Designing an antibody against the HERC2 CPH domain

The target was the CPH domain of the mouse E3 ubiquitin-protein ligase HERC2: RADFLSNDDYAVYVRENVQVGMMVRCCRTYEEVCEGDVGKVIKLDRDGLHDLNVQCDWQQKGGTYWVRYIHVELIGY

The starting antibody Fv, numbered sequentially along each chain, was: VH: QVQLQESGAGLVKPSETLSLTCGVAGGSISSYDWSWIRQPPGKGLEWIGEIDSDEYTYYNPSLKSRVTISVDTSKSQFSLKLSSVTAADTAVYYCARRSMRQSSSYGFDYWGQGTLVTVSS VL: DIQMTQSPSILSASVGDRVTITCRASQSVSDYLAWYQQKPGKAPTLVIYDATTLHSGVPSRFSGTESGTEFTLTISSLQPDDFATYYCQQAYGDSLTFGQGTKLEIK

Structure prediction before any mutation:
């Protein structure tokens, strides 16, 4: 992530590379999910008004919530 | 708890611009998606458009040329402008919230009480 | 645009009845379907999302089904509080569209 020139370039990288089973970090605070929370991707959704949404099982929250790919950092498997 | 309240002029002349503001209390405006929905008296609901948590806008194709939705996060408000109105635009206008974090297709869980806007010469 | 067609337009029923309202989509909308209840002079309230999931606080007598492009809302034993207008709404397409509504009235 640190090697990318802009957040837009990183977001494109995430959009193209995120897969179910990956570990991710949330980079934006929502009510249910906070910046820094870590979760495992369990589902991807490209339908509806929004581009790509990512459902994760978030370690710090003990639950599953959707976030947008633009607010996700890939940290591995 | 989240509370939404519509405000603006209730009477607008034909060909002018309808302008409404939704005040959001009890929650973060930047954490959710916000829509305008209208209902002509005695008729059904029509989605006008939405501004998402990243300020991207999505509009009903039948209204797109006349609609602008915007947000002012410092005032915890989002707004609707509908230009070139006619009598067909007379309706109760609602603001409403969507959250996708429970489901990618979650519905509108909070609504304002609605405000009647009449277009009359 | 995805058209949502509700039937019937008006449904007359008595307290205790089992009632079913149908919503048909003009094309597939997956399970991206919500149901709302609206009482006169009030804003709509969310009843069901994801076609079959009850919104928090909604009584268990409400249920939703999906089969292809046909969706139903069922109230298993109608209560006085349930007389209202019901709308379905799809969230699959490039815009959100509502059905025309079903008015559930006392017989």

All structures and binding outcomes here were predicted by computer, and none was measured in an experiment.

The first mutant, heavy D52->L, was predicted to bind far less tightly than the starting baseline. In CDR-H2, the aspartate had rested against target H50 and formed a salt bridge with target R68. Leucine gave no reliable pose, so losing that charge pair is only a likely explanation.

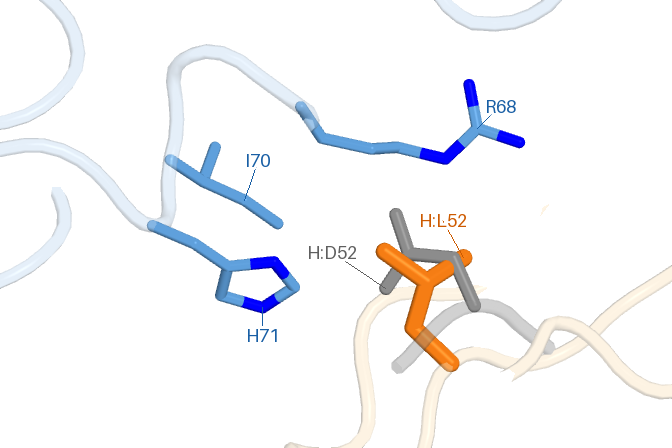
Heavy D52->L near target R68, I70 and H71, with the old binder overlaid on the new pose, the old side chain gray, the new one orange and target residues blue. Each close-up shows one of several predicted models, with close polar atoms joined by dashes; the text counts only contacts that most of the models share.

Together, heavy Y58->V, M100->L and R101->M probably left predicted binding about as tight, and the baseline stayed. In CDR-H3, leucine reached beyond target N53 to W66, V67 and R68, while methionine gave up arginine's salt bridge to target E32. The valine lost touch with target H50, so gains and losses may have cancelled.

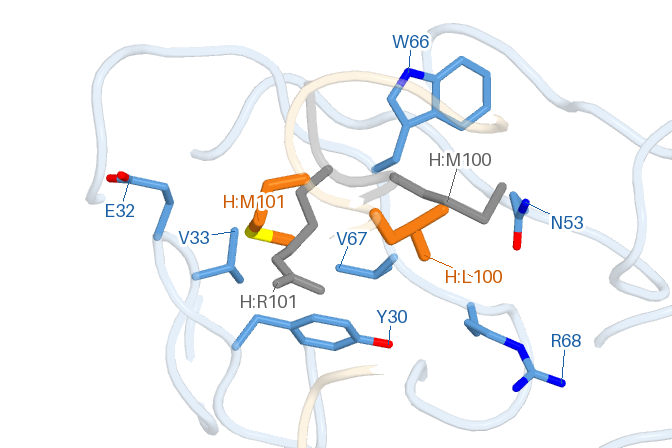
Heavy R101->M and M100->L with target Y30, E32, N53, W66 and R68.

Pairing heavy S104->P with light Y32->K greatly enhanced computed affinity, and this became the baseline. Proline gave up a hydrogen bond to target D45 but nestled against target D45, N53 and W66. In CDR-L1, lysine replaced tyrosine's hydrogen bond to target D45 with a salt bridge. A stiffer loop and a complementary charge could both have helped.

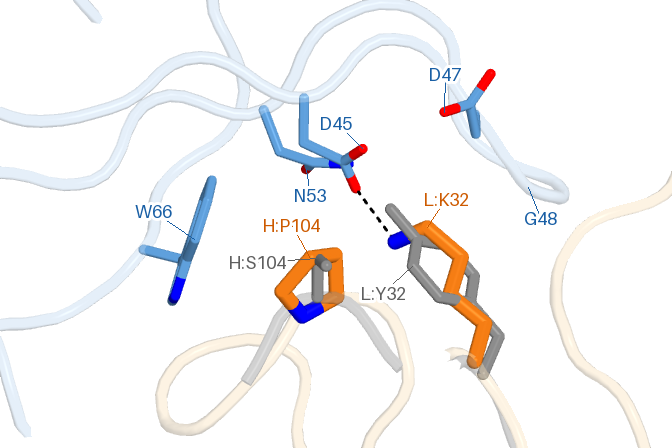
Heavy S104->P and light Y32->K with target D45, D47, N53 and W66.

Once heavy S31->Y and D33->Y were introduced, the modelled interaction weakened sharply. These CDR-H1 rings lay against target Y30, E31 and H50, but the aspartate's hydrogen bond to target H50 vanished, as did nearby backbone bonds to target R28 and E31. The added bulk may have displaced the loop.

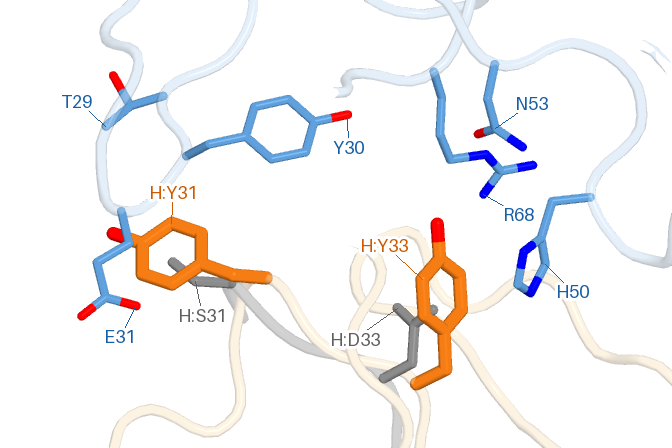
Heavy S31->Y and D33->Y with target Y30, E31 and H50.

The mutant carrying heavy S30->G, M100->R and P104->S was predicted to bind much less tightly than the baseline. The old residues had touched target R28, H50 and the patch around W66, respectively. The mutant could not be placed with confidence, leaving the cause unresolved.

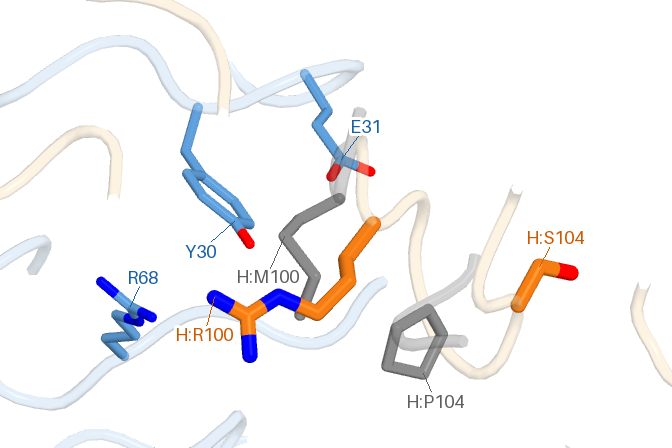
Heavy M100->R and P104->S near target Y30, E31 and R68, with the old binder overlaid on the new pose.

Heavy P104->S with light H55->Q left the antibody with a weaker expected grip. Serine regained its hydrogen bond to target D45, but heavy R101 lost its backbone bond to target W66. Light position 55 made no lasting contact either way, which suggests, without proving, that the proline mattered.

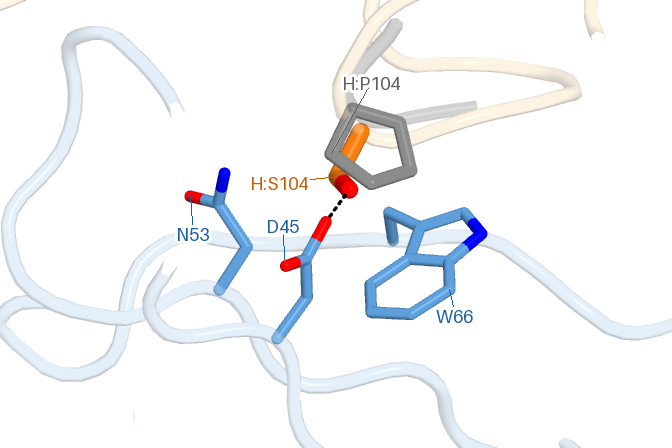
Heavy P104->S with target D45, N53 and W66.

Light S30->K was an affinity-neutral swap in the prediction and was not kept. Where serine had no steady partner, lysine formed a salt bridge with target D47. Such a pair may barely repay the cost of pulling both charges away from water.

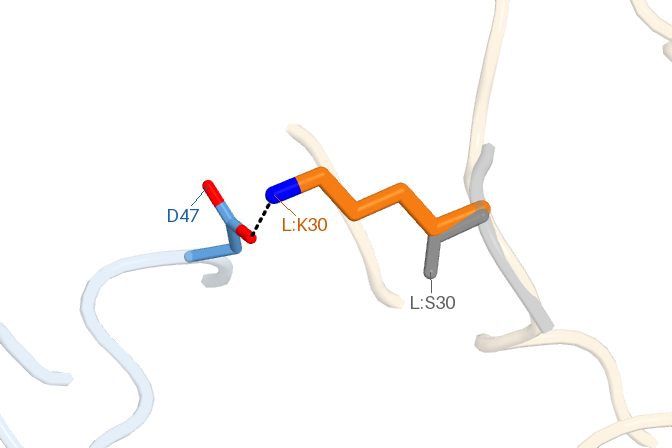
Light S30->K with target D47.

With heavy Y56->D, light K32->Y and light D94->G in place, the computed interaction weakened. The new aspartate paired with target R68, while the glycine sat at the fringe. Tyrosine reduced the salt bridge with target D45 to a hydrogen bond, and light Y92 lost its backbone bond to target G48. Those losses plausibly outweighed the gain.

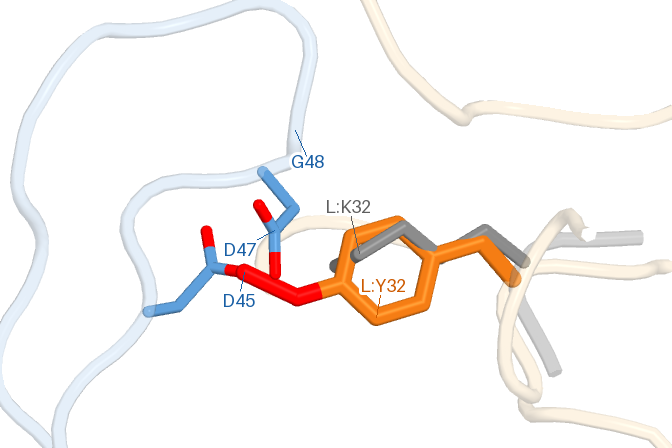
Light K32->Y with target D45, D47 and G48.

The light Y92->H mutant was predicted to bind about as tightly as the baseline, which stood. Either ring at this CDR-L3 position leaned on target D47, and the backbone hydrogen bond to target G48 survived.

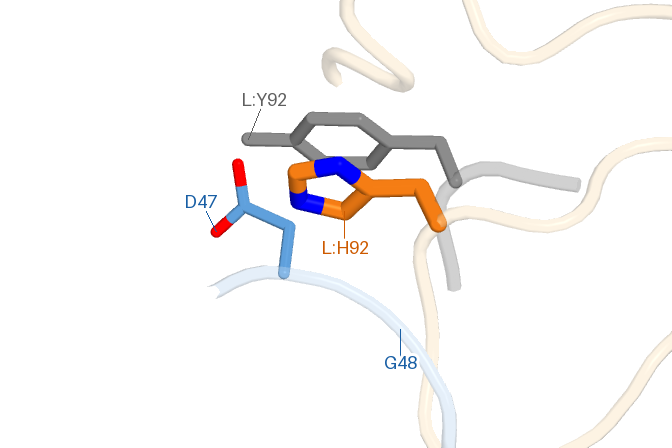
Light Y92->H with target D47 and G48.

Heavy S31->R left the antibody binding more tightly in the model and joined the baseline. Serine had touched target Y30, whereas arginine lay against target T29 and hydrogen-bonded to the backbone of target E31 through both its side chain and its backbone. The benefit seemed to come from these bonds and the rearranged contacts nearby, since the arginine formed no salt bridge.

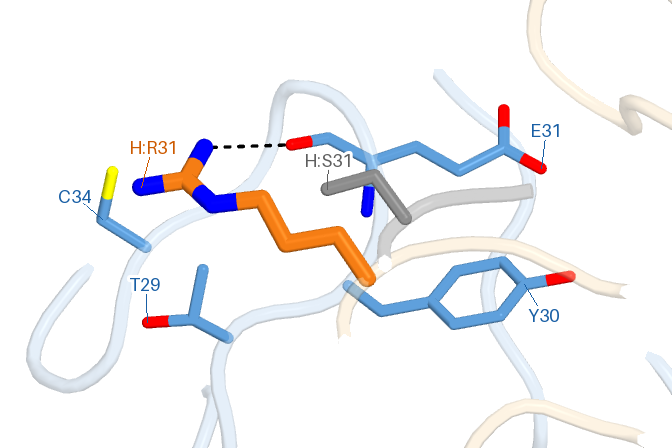
Heavy S31->R with target T29, Y30, E31 and C34.

Combining heavy R31->N with heavy Q102->F reduced predicted affinity. The shorter asparagine bonded to target R28 and T29 but let go of the target E31 backbone. Phenylalanine, like glutamine before it, only grazed target W66 and apparently offered little in return.

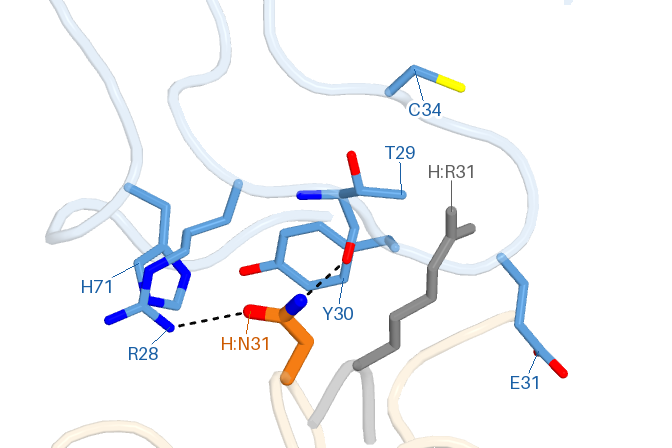
Heavy R31->N with target R28, T29, Y30 and E31.

After heavy M100->D and P104->V went in, the modelled interaction weakened greatly and the pose shifted. Methionine had been lodged among target Y30, H50, N53, W66, V67 and R68. Aspartate lost that packing and put a negative charge near target E31, a likely source of repulsion, while valine held none of proline's contacts.

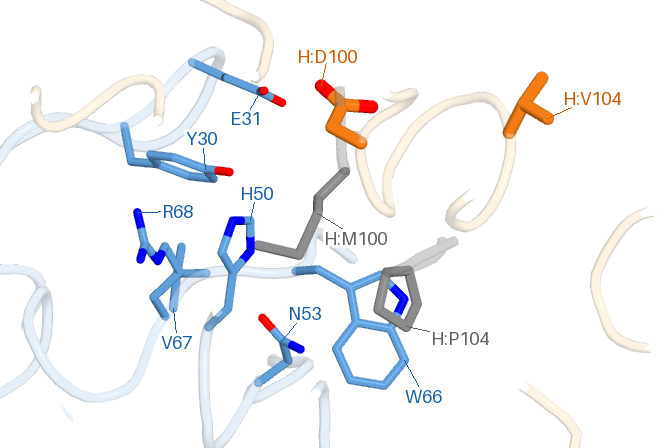
Heavy M100->D and P104->V with target Y30, E31, N53 and W66.

The heavy M100->V mutant was predicted to bind less tightly than the baseline. Valine still met target Y30 and W66 but no longer reached target H50, N53, V67 or R68. Being hydrophobic was apparently not enough, and the site also rewarded length.

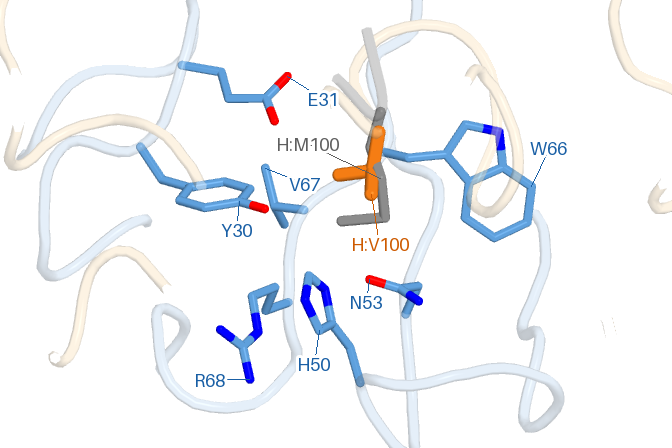
Heavy M100->V with target Y30, H50, N53, W66, V67 and R68.

Heavy Y56->D, heavy P104->S and light D94->S probably left predicted binding about as tight, and were not carried forward. Heavy position 56 and light position 94 stayed peripheral. Heavy S104 hydrogen-bonded to target D45 and still touched target W66, so proline seemed dispensable in this combination.

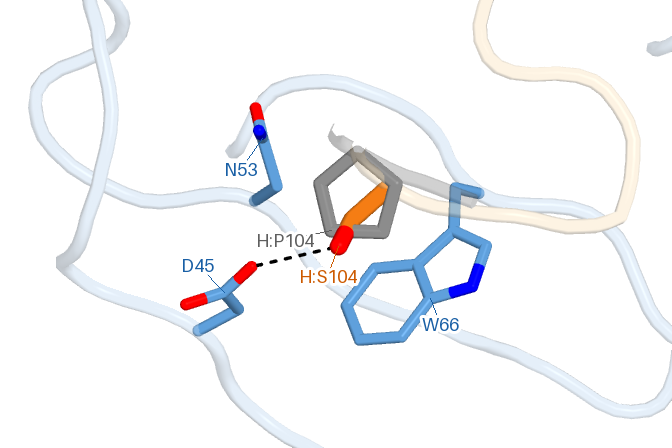
Heavy P104->S with target D45, N53 and W66.

The combination of heavy S99->D, heavy Y106->T and light S30->K sharply reduced computed affinity. Lysine again paired with target D47, and heavy position 106 had no steady contact before or after. Serine's hydrogen bond to target E31 disappeared, along with heavy R31's bonds to that residue. An aspartate may have been unwelcome near the glutamate, though no mutant isolated it.

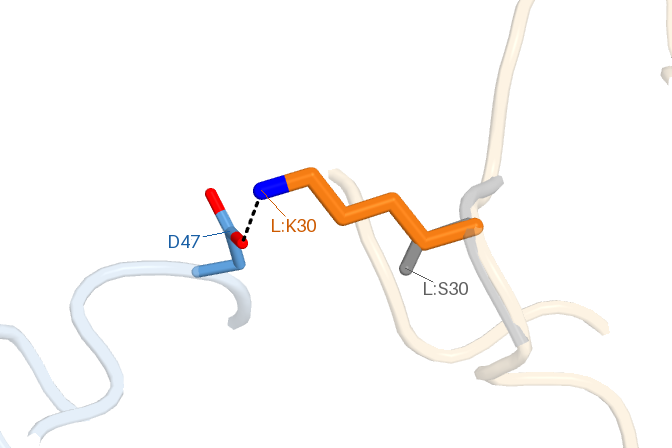
Light S30->K with target D47.

Once light K32->H and L96->V were introduced, the predicted interaction weakened. Histidine, usually uncharged, offered target D45 a hydrogen bond in place of a salt bridge, and the shorter valine scarcely reached target L49, where leucine had rested. Either loss could have contributed.

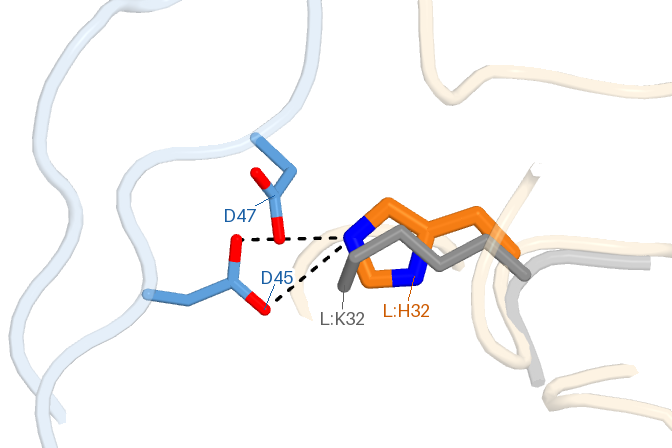
Light K32->H with target D45 and D47.

Tried on the baseline that now carried heavy R31, light Y92->H was predicted to bind slightly less tightly. Its own contacts with target D47 and G48 were unchanged and did not explain the dip, although light L96 slipped away from target L49.

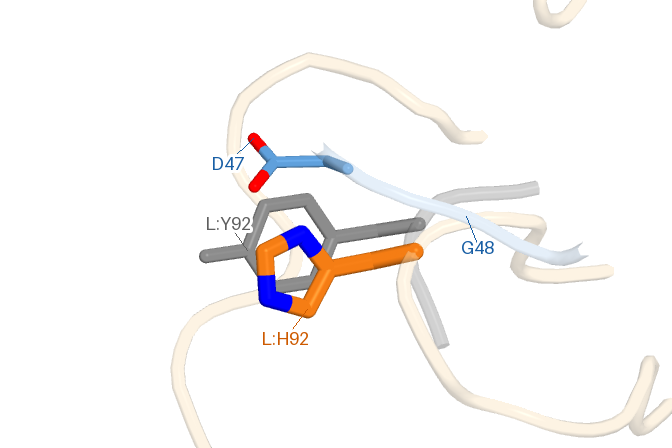
Light Y92->H with target D47 and G48.

Heavy S53->D with light K32->R left modelled binding far weaker. Aspartate exchanged a backbone bond to target R28 for salt bridges to target R28 and R68, and bonded to target H71, which heavy D54 released. Arginine bridged to target D47 as well as lysine's partner, target D45. These attractive-looking contacts did not account for the large drop.

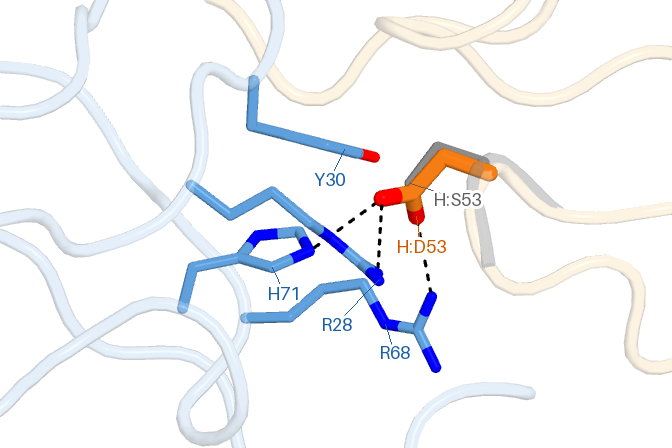
Heavy S53->D with target R28, Y30, R68 and H71.

Together, heavy Y32->H, heavy D54->T and light S95->W slightly enhanced predicted affinity and were kept. Histidine preserved the contact with target E31, and tryptophan, like serine, only brushed target L49. Threonine stayed against target R28 and I70 but gave up salt bridges to target R28 and R68, while heavy S53 took over the hydrogen bond to target H71. No single contact clearly explained the small gain.

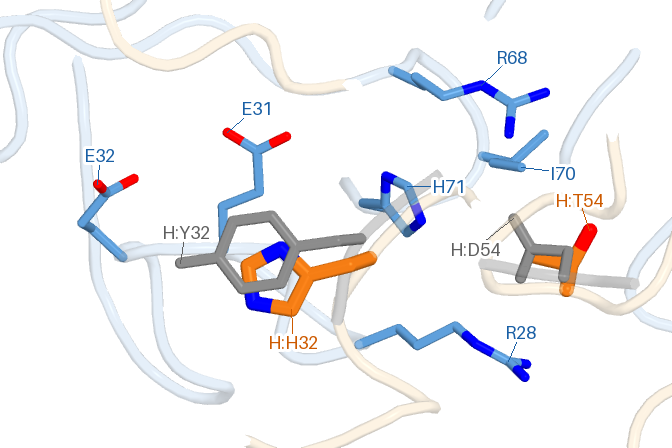
Heavy D54->T and Y32->H with target R28, E31, R68, I70 and H71.

That mutant was the best overall, predicted to bind far more tightly than the start. It carried heavy S31->R, Y32->H, D54->T and S104->P, plus light Y32->K and S95->W: VH: QVQLQESGAGLVKPSETLSLTCGVAGGSISRHDWSWIRQPPGKGLEWIGEIDSTEYTYYNPSLKSRVTISVDTSKSQFSLKLSSVTAADTAVYYCARRSMRQSPSYGFDYWGQGTLVTVSS VL: DIQMTQSPSILSASVGDRVTITCRASQSVSDKLAWYQQKPGKAPTLVIYDATTLHSGVPSRFSGTESGTEFTLTISSLQPDDFATYYCQQAYGDWLTFGQGTKLEIK

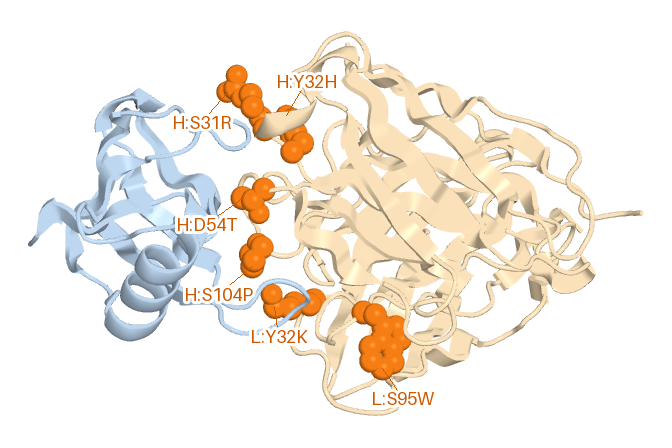
The final complex, with the target pale blue, the binder pale orange and side chains that differ from the start as orange spheres.

Against this target, the predictions favored a packed center with a few well-placed charges around it. Heavy position 100 suited a long hydrophobic side chain, methionine or perhaps leucine, reaching target N53, W66, V67 and R68. Arginine at heavy 31 held the backbone of target E31, and aspartate at heavy 52 paired with target R68. Lysine at light 32, facing target D45, and proline at heavy 104, against target W66, were favored as a pair, although one combination tolerated serine in the proline's place.

The predictions argued against replacing heavy D52 with a hydrophobic residue or shortening heavy M100 to valine. With less certainty, because the swaps came in groups, they also disfavored tyrosines at both heavy 31 and 33, aspartate at heavy 53, 99 or 100, and replacing light K32. Extra salt bridges were no guarantee of tighter predicted binding.